# Substitutions at the interface of a nanobody with a PTS sugar transporter subunit IIA

Target, PTS sugar transporter subunit IIA from Planctomycetota: MILTQILHPNCVKVPVENSEKEAVITELIDLLDSNGLFSDRDVALDAVLTRERTRSTGIGAGIAIPHGKCNAVKELIMAIGIAREPIEFDSVDGKPVKILIFLVSPANQTGPHIQALAAISKLMLNEEFKQKLEQAVSADEVYKLLNEIDN

Starting binder, a nanobody (VHH) of 122 residues: EVQVVESGGGLVQPGGSLRLSCAASGFPSSAYVLWMGWYRQAPGNQHERVAIITDDGIARYPDSVKGRFTISRDNAKNTGYLQMNSLKSEDTAVYYCATLLVSPEEPLGLYWGQGTQVTVSS

Predicted structure:
């Protein structure tokens, strides 16, 4: 999976402005919506919030992957947020989150969603890359880091 | 319903070995465990990740257990293992398996078991 094919450069936010879990989720939904990626912003937000409330997507080591499936999108889309104030996410290791990777897909497209999760999971095992993301000061820097890994 | 069940804990003397198992079940055959992690918690402490392994076999360990613990998995059985050698009293904890499950029909799921007690004591 090539992540820069599903990440629009304008869908990276460094830093995120909010420091609370549901506020940051809403912030990144609004970022995606402002780029014209949702036919119905409230449907997308409800899908992601409902999924997150079922069981946290904080997978540990400072990373969360908030996600949802809904018919407010035509294809898999991604956003990335970097937090300066770590966010409490009820993560599996009890640590707060600094990197958010957002995935929203149509209800009938699970294959690309799974491939993106696999690629993200393997990439986040690279401690050097993870540290570079945490220390990024701009959206352009994050996008360039991902573009370097994709090549 | 998805279930994650740990087993293999027990009482062992310092320097001994244990092998923990983590079995994931209750999901459709089209689903699979994307990654599996072992975490431990002693009373009054935070959870500590002691091993993680991806579906293609890439494993990582913190320095506190590197060289002593080995994670492995059998993808055909949706089962993971933690081999713990050269055990020390500070390894005493409840050990939890966490699994990241993916499927075409269900959202991404992070599931924990109820844990298995490991006690290292003379």
């Amino acid at each position: 999976m090539i992540l820069t094919q599903i990440l629009h450069p304008n869908c990276v936010k460094v830093p995120v402005e909010n420091s609370e879990k549901e506020a940051v989720i809403t912030e990144l939904i609004d970022l995606l919506d402002s780029n014209g990626l949702f036919s119905d912003r409230d449907v997308a937000l409800d899908a992601v919030l409902t999924r997150e409330r079922t069981r946290s997507t904080g997978i540990g080591a400072g990373i969360a992957i908030p996600h949802g499936k809904c018919n407010a999108v035509k294809e898999l889309i991604m956003a990335i947020g970097i937090a300066r104030e770590p966010i409490e996410f009820d993560s599996v290791d009890g640590k707060p989150v600094k990197i958010l990777i957002f995935l929203v897909s149509p209800a009938n497209q699970t294959g690309p969603h799974i491939q993106a999760l696999a690629a993200i999971s393997k990439l986040m095992l690279n401690e050097e890359f993870k540290q570079k993301l945490e220390q990024a000061v701009s959206a352009d820097e994050v996008y360039k880091l991902l573009n370097e890994i994709d090549n | 319903e998805v279930q994650v069940v740990e087993s293999g804990g027990g009482l062992v003397q310092p320097g001994g070995s244990l092998r923990l198992s983590c079995a994931a079940s209750g999901f459709p055959s089209s689903a699979y465990v994307l990654w599996m992690g072992w975490y431990r918690q002693a009373p009054g402490n935070q959870h500590e990740r002691v091993a993680i392994i991806t579906d293609d076999g890439i494993a990582r360990y913190p320095d506190s257990v590197k060289g002593r613990f080995t994670i492995s998995r059998d993808n055909a059985k949706n089962t993971g293992y933690l081999q713990m050698n050269s055990l020390k009293s500070e390894d005493t904890a409840v050990y939890y398996c966490a699994t990241l499950l993916v499927s075409p029909e269900e959202p991404l799921g992070l599931y924990w078991g109820q844990g298995t007690q490991v006690t290292v004591s003379s």

The site on the target combined a helical surface with neighbouring loops and strand residues. The helical part presented the nonpolar Ile114, Leu117, Ala118 and Leu125 alongside Thr110 and Lys122. The remainder included the polar Arg51, Arg55 and His67 and the hydrophobic loop residues Ile59 and Val92. Residues are numbered sequentially along each chain, without an antibody numbering scheme.

In the starting model, the binder's CDR1 and CDR2 loops covered one end of the helical surface. Binder Leu34 lay against target Ala118, while binder Trp35, Ile52 and Arg60 gathered around target Leu125. Target Lys122 rested against binder Thr54 and formed a salt bridge with binder Asp56. CDR3 covered most of the remaining site, and the binder's framework residue Trp112 reached target Val92.

Every structure and outcome described here came from computational prediction, and none was measured in a laboratory. Each trial made substitutions in the parent, meaning the best binder design up to that point, and was judged against it.

## Trial 1: Ile52→Asn and Pro104→Leu

The variant carrying Ile52→Asn in CDR2 and Pro104→Leu in CDR3 was predicted to bind far worse. In the parent, Ile52 lay against target Leu125, and Pro104 against target Thr110 and Ile114. The variant could not be placed reliably on the target, so its contacts were unknown. A polar amide would be a poor partner for leucine, and removing proline could loosen CDR3, but the two effects could not be separated. Neither substitution was kept.

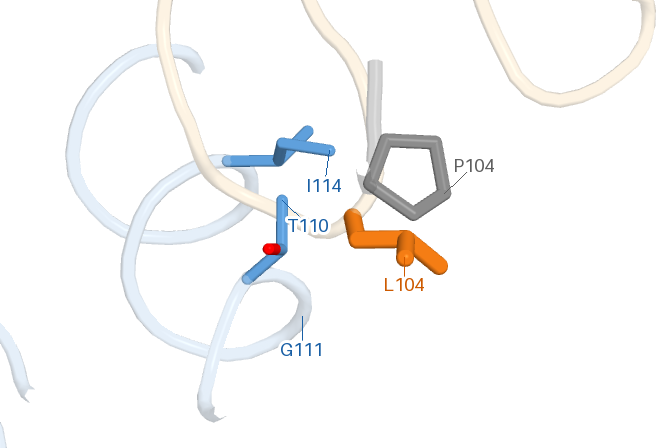
Pro104→Leu near target Thr110, Gly111 and Ile114, with the variant laid onto the parent's pose, the old side chain in gray, the new one in orange and target residues in blue. Only one of the repeated predictions is pictured each time, with dashes for its possible hydrogen bonds; the discussion ignores those that don't recur across predictions.

## Trial 2: Leu110→Pro

Leu110→Pro in CDR3 gave a design predicted to bind worse, and the parent was retained. The leucine had sat against target Ile59 and Val92, and no dependable pose emerged once it was replaced. Proline has a shorter reach and restricts the backbone, so in this sequence it may have reduced hydrophobic contact or strained the loop.

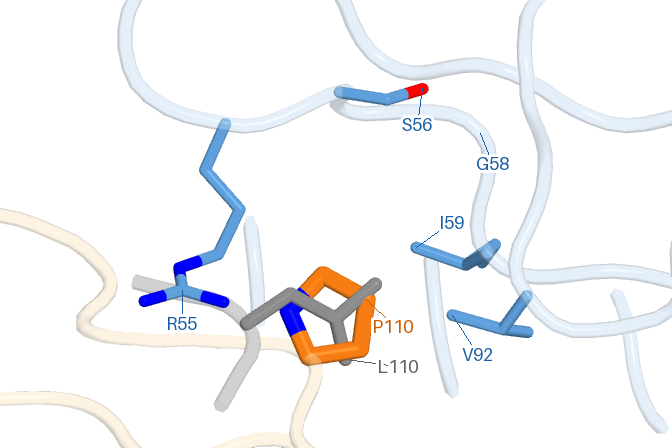
Leu110→Pro with target Arg55, Ile59 and Val92.

## Trial 3: Arg60→Val and Val102→Phe

With Arg60→Val in CDR2 and Val102→Phe in CDR3, the nanobody was predicted to bind worse. The parent's Arg60 contacted target Leu125, and its Val102 contacted target Ile114. Valine at 60 might have been too short to reach its partner, and phenylalanine at 102 too bulky for its space. The variant's placement was uncertain, neither explanation could be singled out, and the pair was dropped.

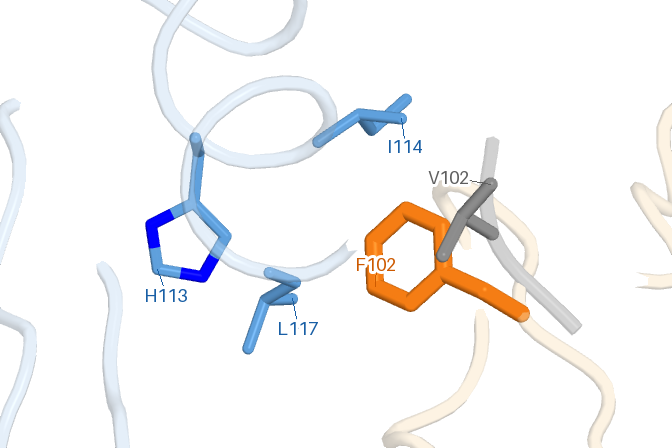
Val102→Phe beside target His113, Ile114 and Leu117.

## Trial 4: Asp56→Thr and Val102→Met

Combining Asp56→Thr in CDR2 with Val102→Met made predicted binding worse, so the parent stayed unchanged. Threonine lacks the charge with which Asp56 had paired with target Lys122. Methionine is longer and more flexible than the valine that had met target Ile114. Either change could have contributed, and the model gave no trustworthy arrangement of the complex.

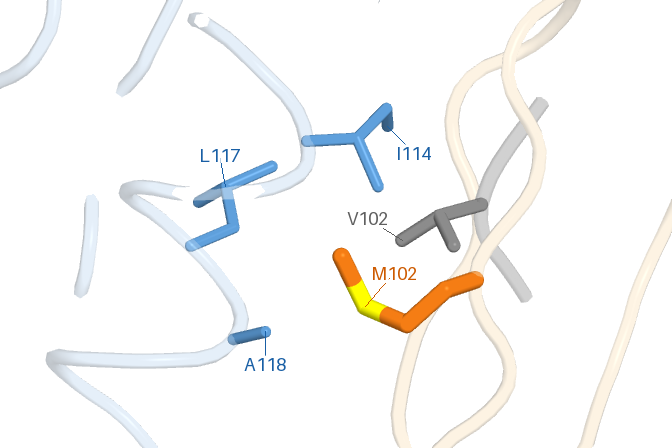
Val102→Met with target Ile114, Leu117 and Ala118.

## Trial 5: Asp56→Trp

Asp56→Trp alone produced a variant predicted to bind far worse, which was discarded. The substitution replaced the small, acidic partner of target Lys122 with a large, neutral ring system. Although no reliable pose was obtained, the loss could be assigned to binder position 56. It plausibly reflected the missing salt bridge, the added bulk, or both.

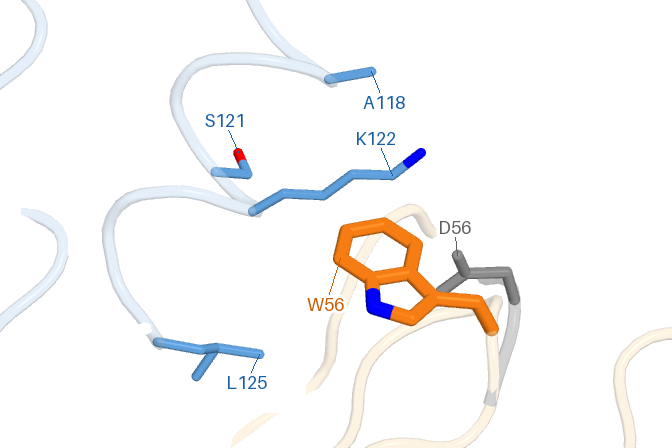
Asp56→Trp near target Ala118, Ser121, Lys122 and Leu125.

## Trial 6: Ser103→Gly

After Ser103→Gly in CDR3, the design was predicted to bind worse. The serine had only grazed target Ile114, and the variant had no well-defined pose, so contacts did not explain the result. Glycine may have made this stretch of the loop too mobile. Serine was retained.

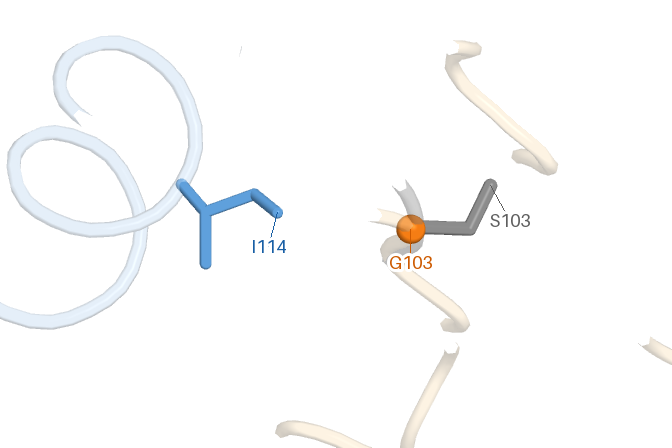
Ser103→Gly beside target Ile114, with the variant superimposed on the parent's pose.

## Trial 7: Pro104→Phe

The Pro104→Phe variant was predicted to bind worse and was set aside. Proline had rested on target Thr110 and Ile114, whereas the position of the phenylalanine could not be established. A larger hydrophobic side chain was evidently no substitute, which suggested that proline's compact shape or its constraint on the backbone mattered here.

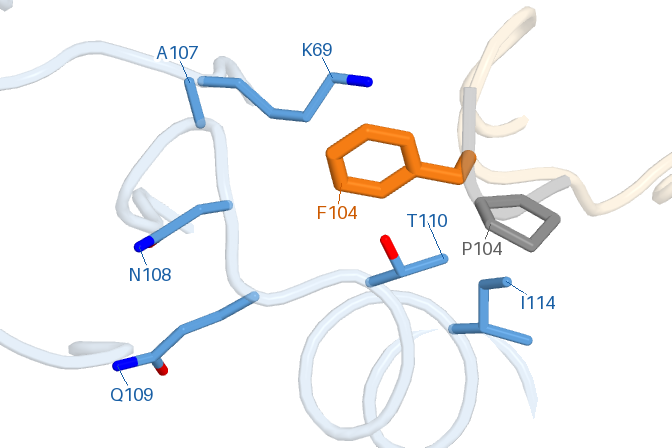
Pro104→Phe with target residues including Lys69, Thr110 and Ile114.

## Trial 8: Asp56→Ile and Pro107→Leu

Predicted binding was far worse when Asp56→Ile was paired with Pro107→Leu in CDR3. In the parent, Asp56 formed the salt bridge to target Lys122, while Pro107 made only glancing contact with target Arg51 and His67. The variant did not settle convincingly on the target. Loss of the acidic group would fit trials 4 and 5, although the leucine may also have contributed. The starting design remained the parent.

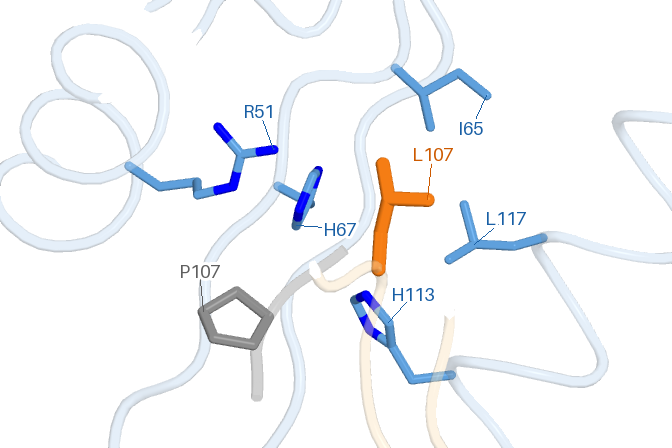
Pro107→Leu near target Arg51, His67, His113 and Leu117, with the variant laid onto the parent's pose.

## Trial 9: Gly109→Ala and Leu110→Pro

The adjacent CDR3 substitutions Gly109→Ala and Leu110→Pro gave a design predicted to bind far better. Gly109 had made no consistent contact with the target, and the alanine only brushed target Arg55. At binder position 110, leucine had lain against target Ile59 and Val92, whereas proline lay against Arg55 and Val92.

The same proline had been unfavourable in trial 2, so alanine made the difference when proline was present. Its marginal contact seemed too small to account for this. More plausibly, replacing a flexible glycine just before the proline favoured a loop shape that suited the site. Alanine was never tested alone, so whether it needed the proline remained open. Both substitutions were carried forward.

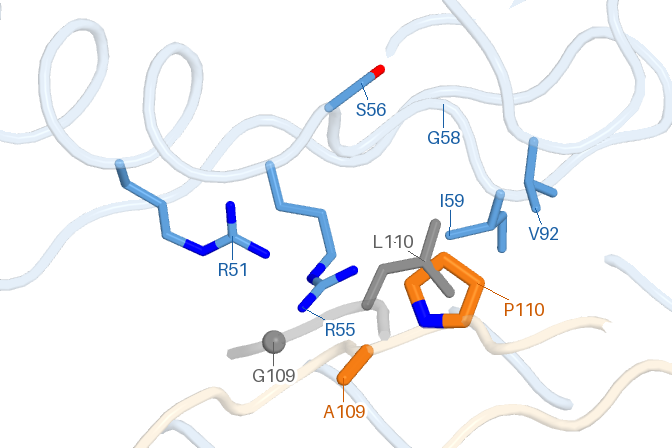
Gly109→Ala and Leu110→Pro with target Arg51, Arg55, Ile59 and Val92.

## Trial 10: Pro107→Gly

With Pro107→Gly, the nanobody was predicted to bind better than its new parent. In that parent, Pro107 pressed against target His113 and Leu117, while the glycine only skimmed target His67 and Leu117. New backbone hydrogen bonds appeared nearby, linking binder Pro104 to target Lys69 and binder Glu106 to target Arg51 and His67. Removing the ring probably let the main chain approach these polar residues, outweighing the lost packing. This variant became the parent.

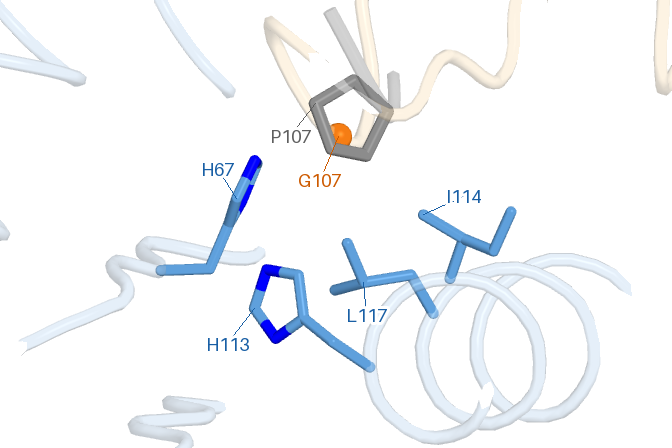
Pro107→Gly beside target His67, His113, Ile114 and Leu117.

## Trial 11: Glu106→Gln

Glu106→Gln in CDR3 left predicted binding essentially unchanged. Glutamine preserved the backbone hydrogen bonds to target Arg51 and His67, although the hydrogen bond between binder Tyr111 and target Arg55 was lost. The tolerance of a neutral side chain of similar size suggested that position 106 contributed more through its backbone than its charge. The parent kept its glutamate.

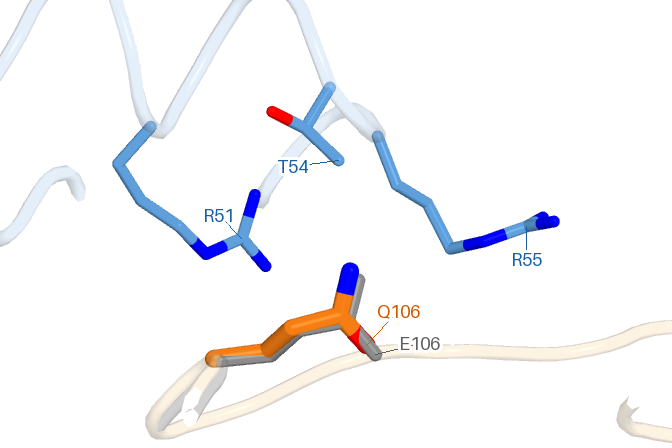
Glu106→Gln with target Arg51, Thr54 and Arg55.

## Trial 12: Leu108→Phe

The design with Leu108→Phe in CDR3 was predicted to bind far worse. Leucine had nestled against target Ile65, His67 and Leu117, with backbone hydrogen bonds to target Arg51 and His67. Phenylalanine kept those packing partners and added target Thr57 and Ile59, but lost the hydrogen bond to His67. Elsewhere, binder Trp35 lost contact with target Leu125.

The larger ring may have shifted the binder enough to disturb both regions, so that touching more residues came with a poorer overall fit. Leucine was retained.

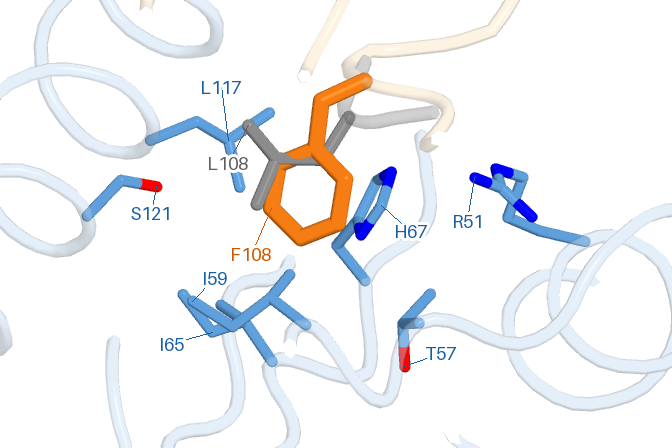
Leu108→Phe among target Arg51, Thr57, Ile59, Ile65, His67 and Leu117.

## Trial 13: Asp56→Lys and Pro104→Glu

Together, Asp56→Lys and Pro104→Glu yielded a variant predicted to bind worse. The salt bridge to target Lys122 gave way to a faint contact between like-charged lysines. At binder position 104, the backbone hydrogen bond to target Lys69 was replaced by glutamate packing against target Thr110 and Ile114. Charge repulsion and an acidic group beside a nonpolar surface were both plausible costs, but the trial did not distinguish them. Neither substitution was adopted.

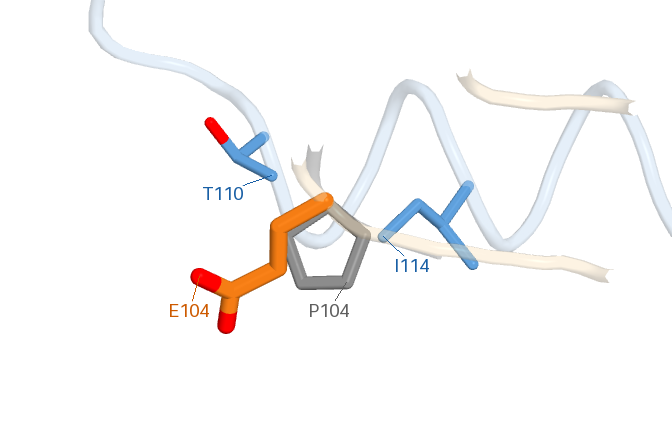
Pro104→Glu beside target Thr110 and Ile114.

## Trial 14: Arg60→Tyr

Arg60→Tyr in CDR2 gave a nanobody predicted to bind better, and it became the parent. Both side chains lay against target Leu125, so the partner was unchanged. An aromatic ring probably offered the leucine a broader nonpolar face than arginine's flexible, charged side chain. Valine, part of the unfavourable pair in trial 3, is also nonpolar but has neither that face nor that reach.

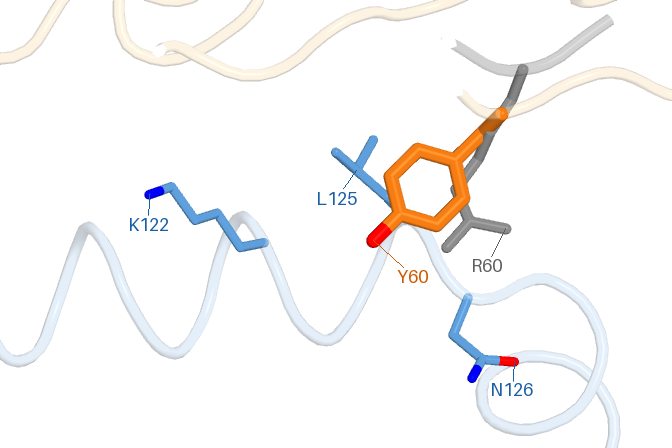
Arg60→Tyr with target Lys122, Leu125 and Asn126.

## Trial 15: Val102→Lys

Following Val102→Lys, the design was predicted to bind far worse. Lysine still contacted target Ile114, as valine had, but binder Leu108 no longer packed against target His67. A charge beside isoleucine may have been costly to desolvate, and the longer chain may have displaced CDR3. The phenylalanine and methionine variants were also consistent with a preference for a compact residue here, though each carried another substitution. Valine stayed.

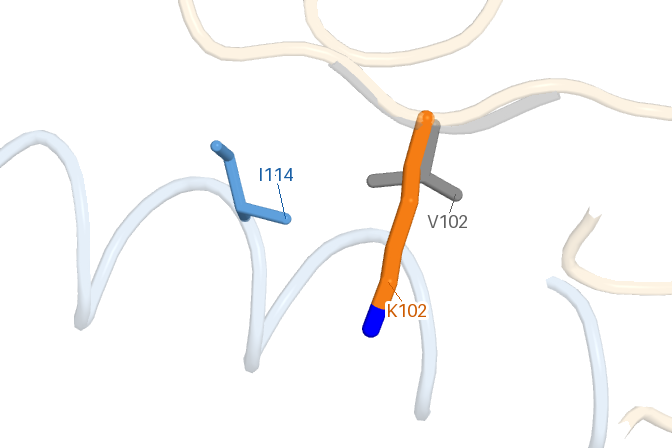
Val102→Lys beside target Ile114.

## The design with Arg60→Tyr, Pro107→Gly, Gly109→Ala and Leu110→Pro

The best design overall came from trial 14: EVQVVESGGGLVQPGGSLRLSCAASGFPSSAYVLWMGWYRQAPGNQHERVAIITDDGIAYYPDSVKGRFTISRDNAKNTGYLQMNSLKSEDTAVYYCATLLVSPEEGLAPYWGQGTQVTVSS

It was predicted to bind far better than the starting nanobody, and its interface was modelled with confidence. Binder Pro110 now lay against target Ile59 and Val92, with binder Leu100 also meeting Ile59. Salt bridges joined binder Asp55 and Asp56 to target Lys122, and binder Glu106 to target Arg55. From the binder's framework, His47 and Arg49 formed hydrogen bonds to the backbone of target Asp93 and Leu125, respectively.

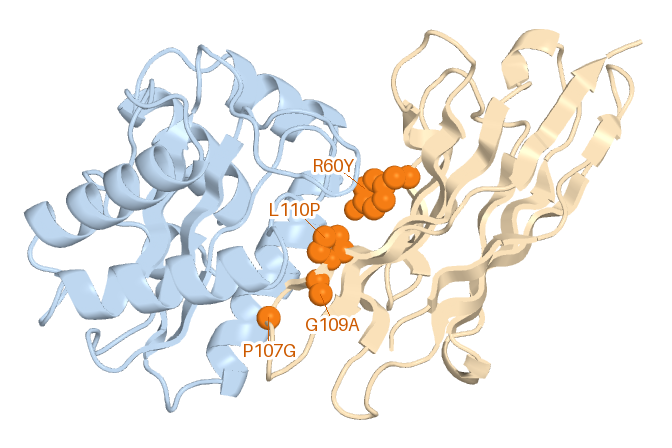
The whole final complex, with the target in pale blue, the binder in pale orange and the side chains that differ from the start as orange spheres.

## What the target wants from a binder

On the helical surface, the predictions favoured enclosing target Leu125 with hydrophobic and aromatic side chains, supplied by binder Trp35, Ile52 and Tyr60. They also favoured a small acidic residue at binder position 56, opposite target Lys122, and a compact nonpolar residue at binder position 102, against target Ile114.

Across the rest of the site, the shape of CDR3 appeared central. The preferred loop kept Ser103 and Pro104, had glycine at 107, and offered backbone hydrogen bonds to target Arg51, His67 and Lys69. Its Leu108 fitted against target Ile65, His67 and Leu117, followed by Ala109 and then Pro110 over target Ile59 and Val92. Binder position 106 accepted either glutamate or glutamine.

The predictions argued against tryptophan at binder position 56, lysine at 102, glycine at 103, phenylalanine at 104 or 108, and proline at 110 while glycine remained at 109. Every variant that gave up Asp56, Val102 or Pro104 was predicted to bind worse than its parent.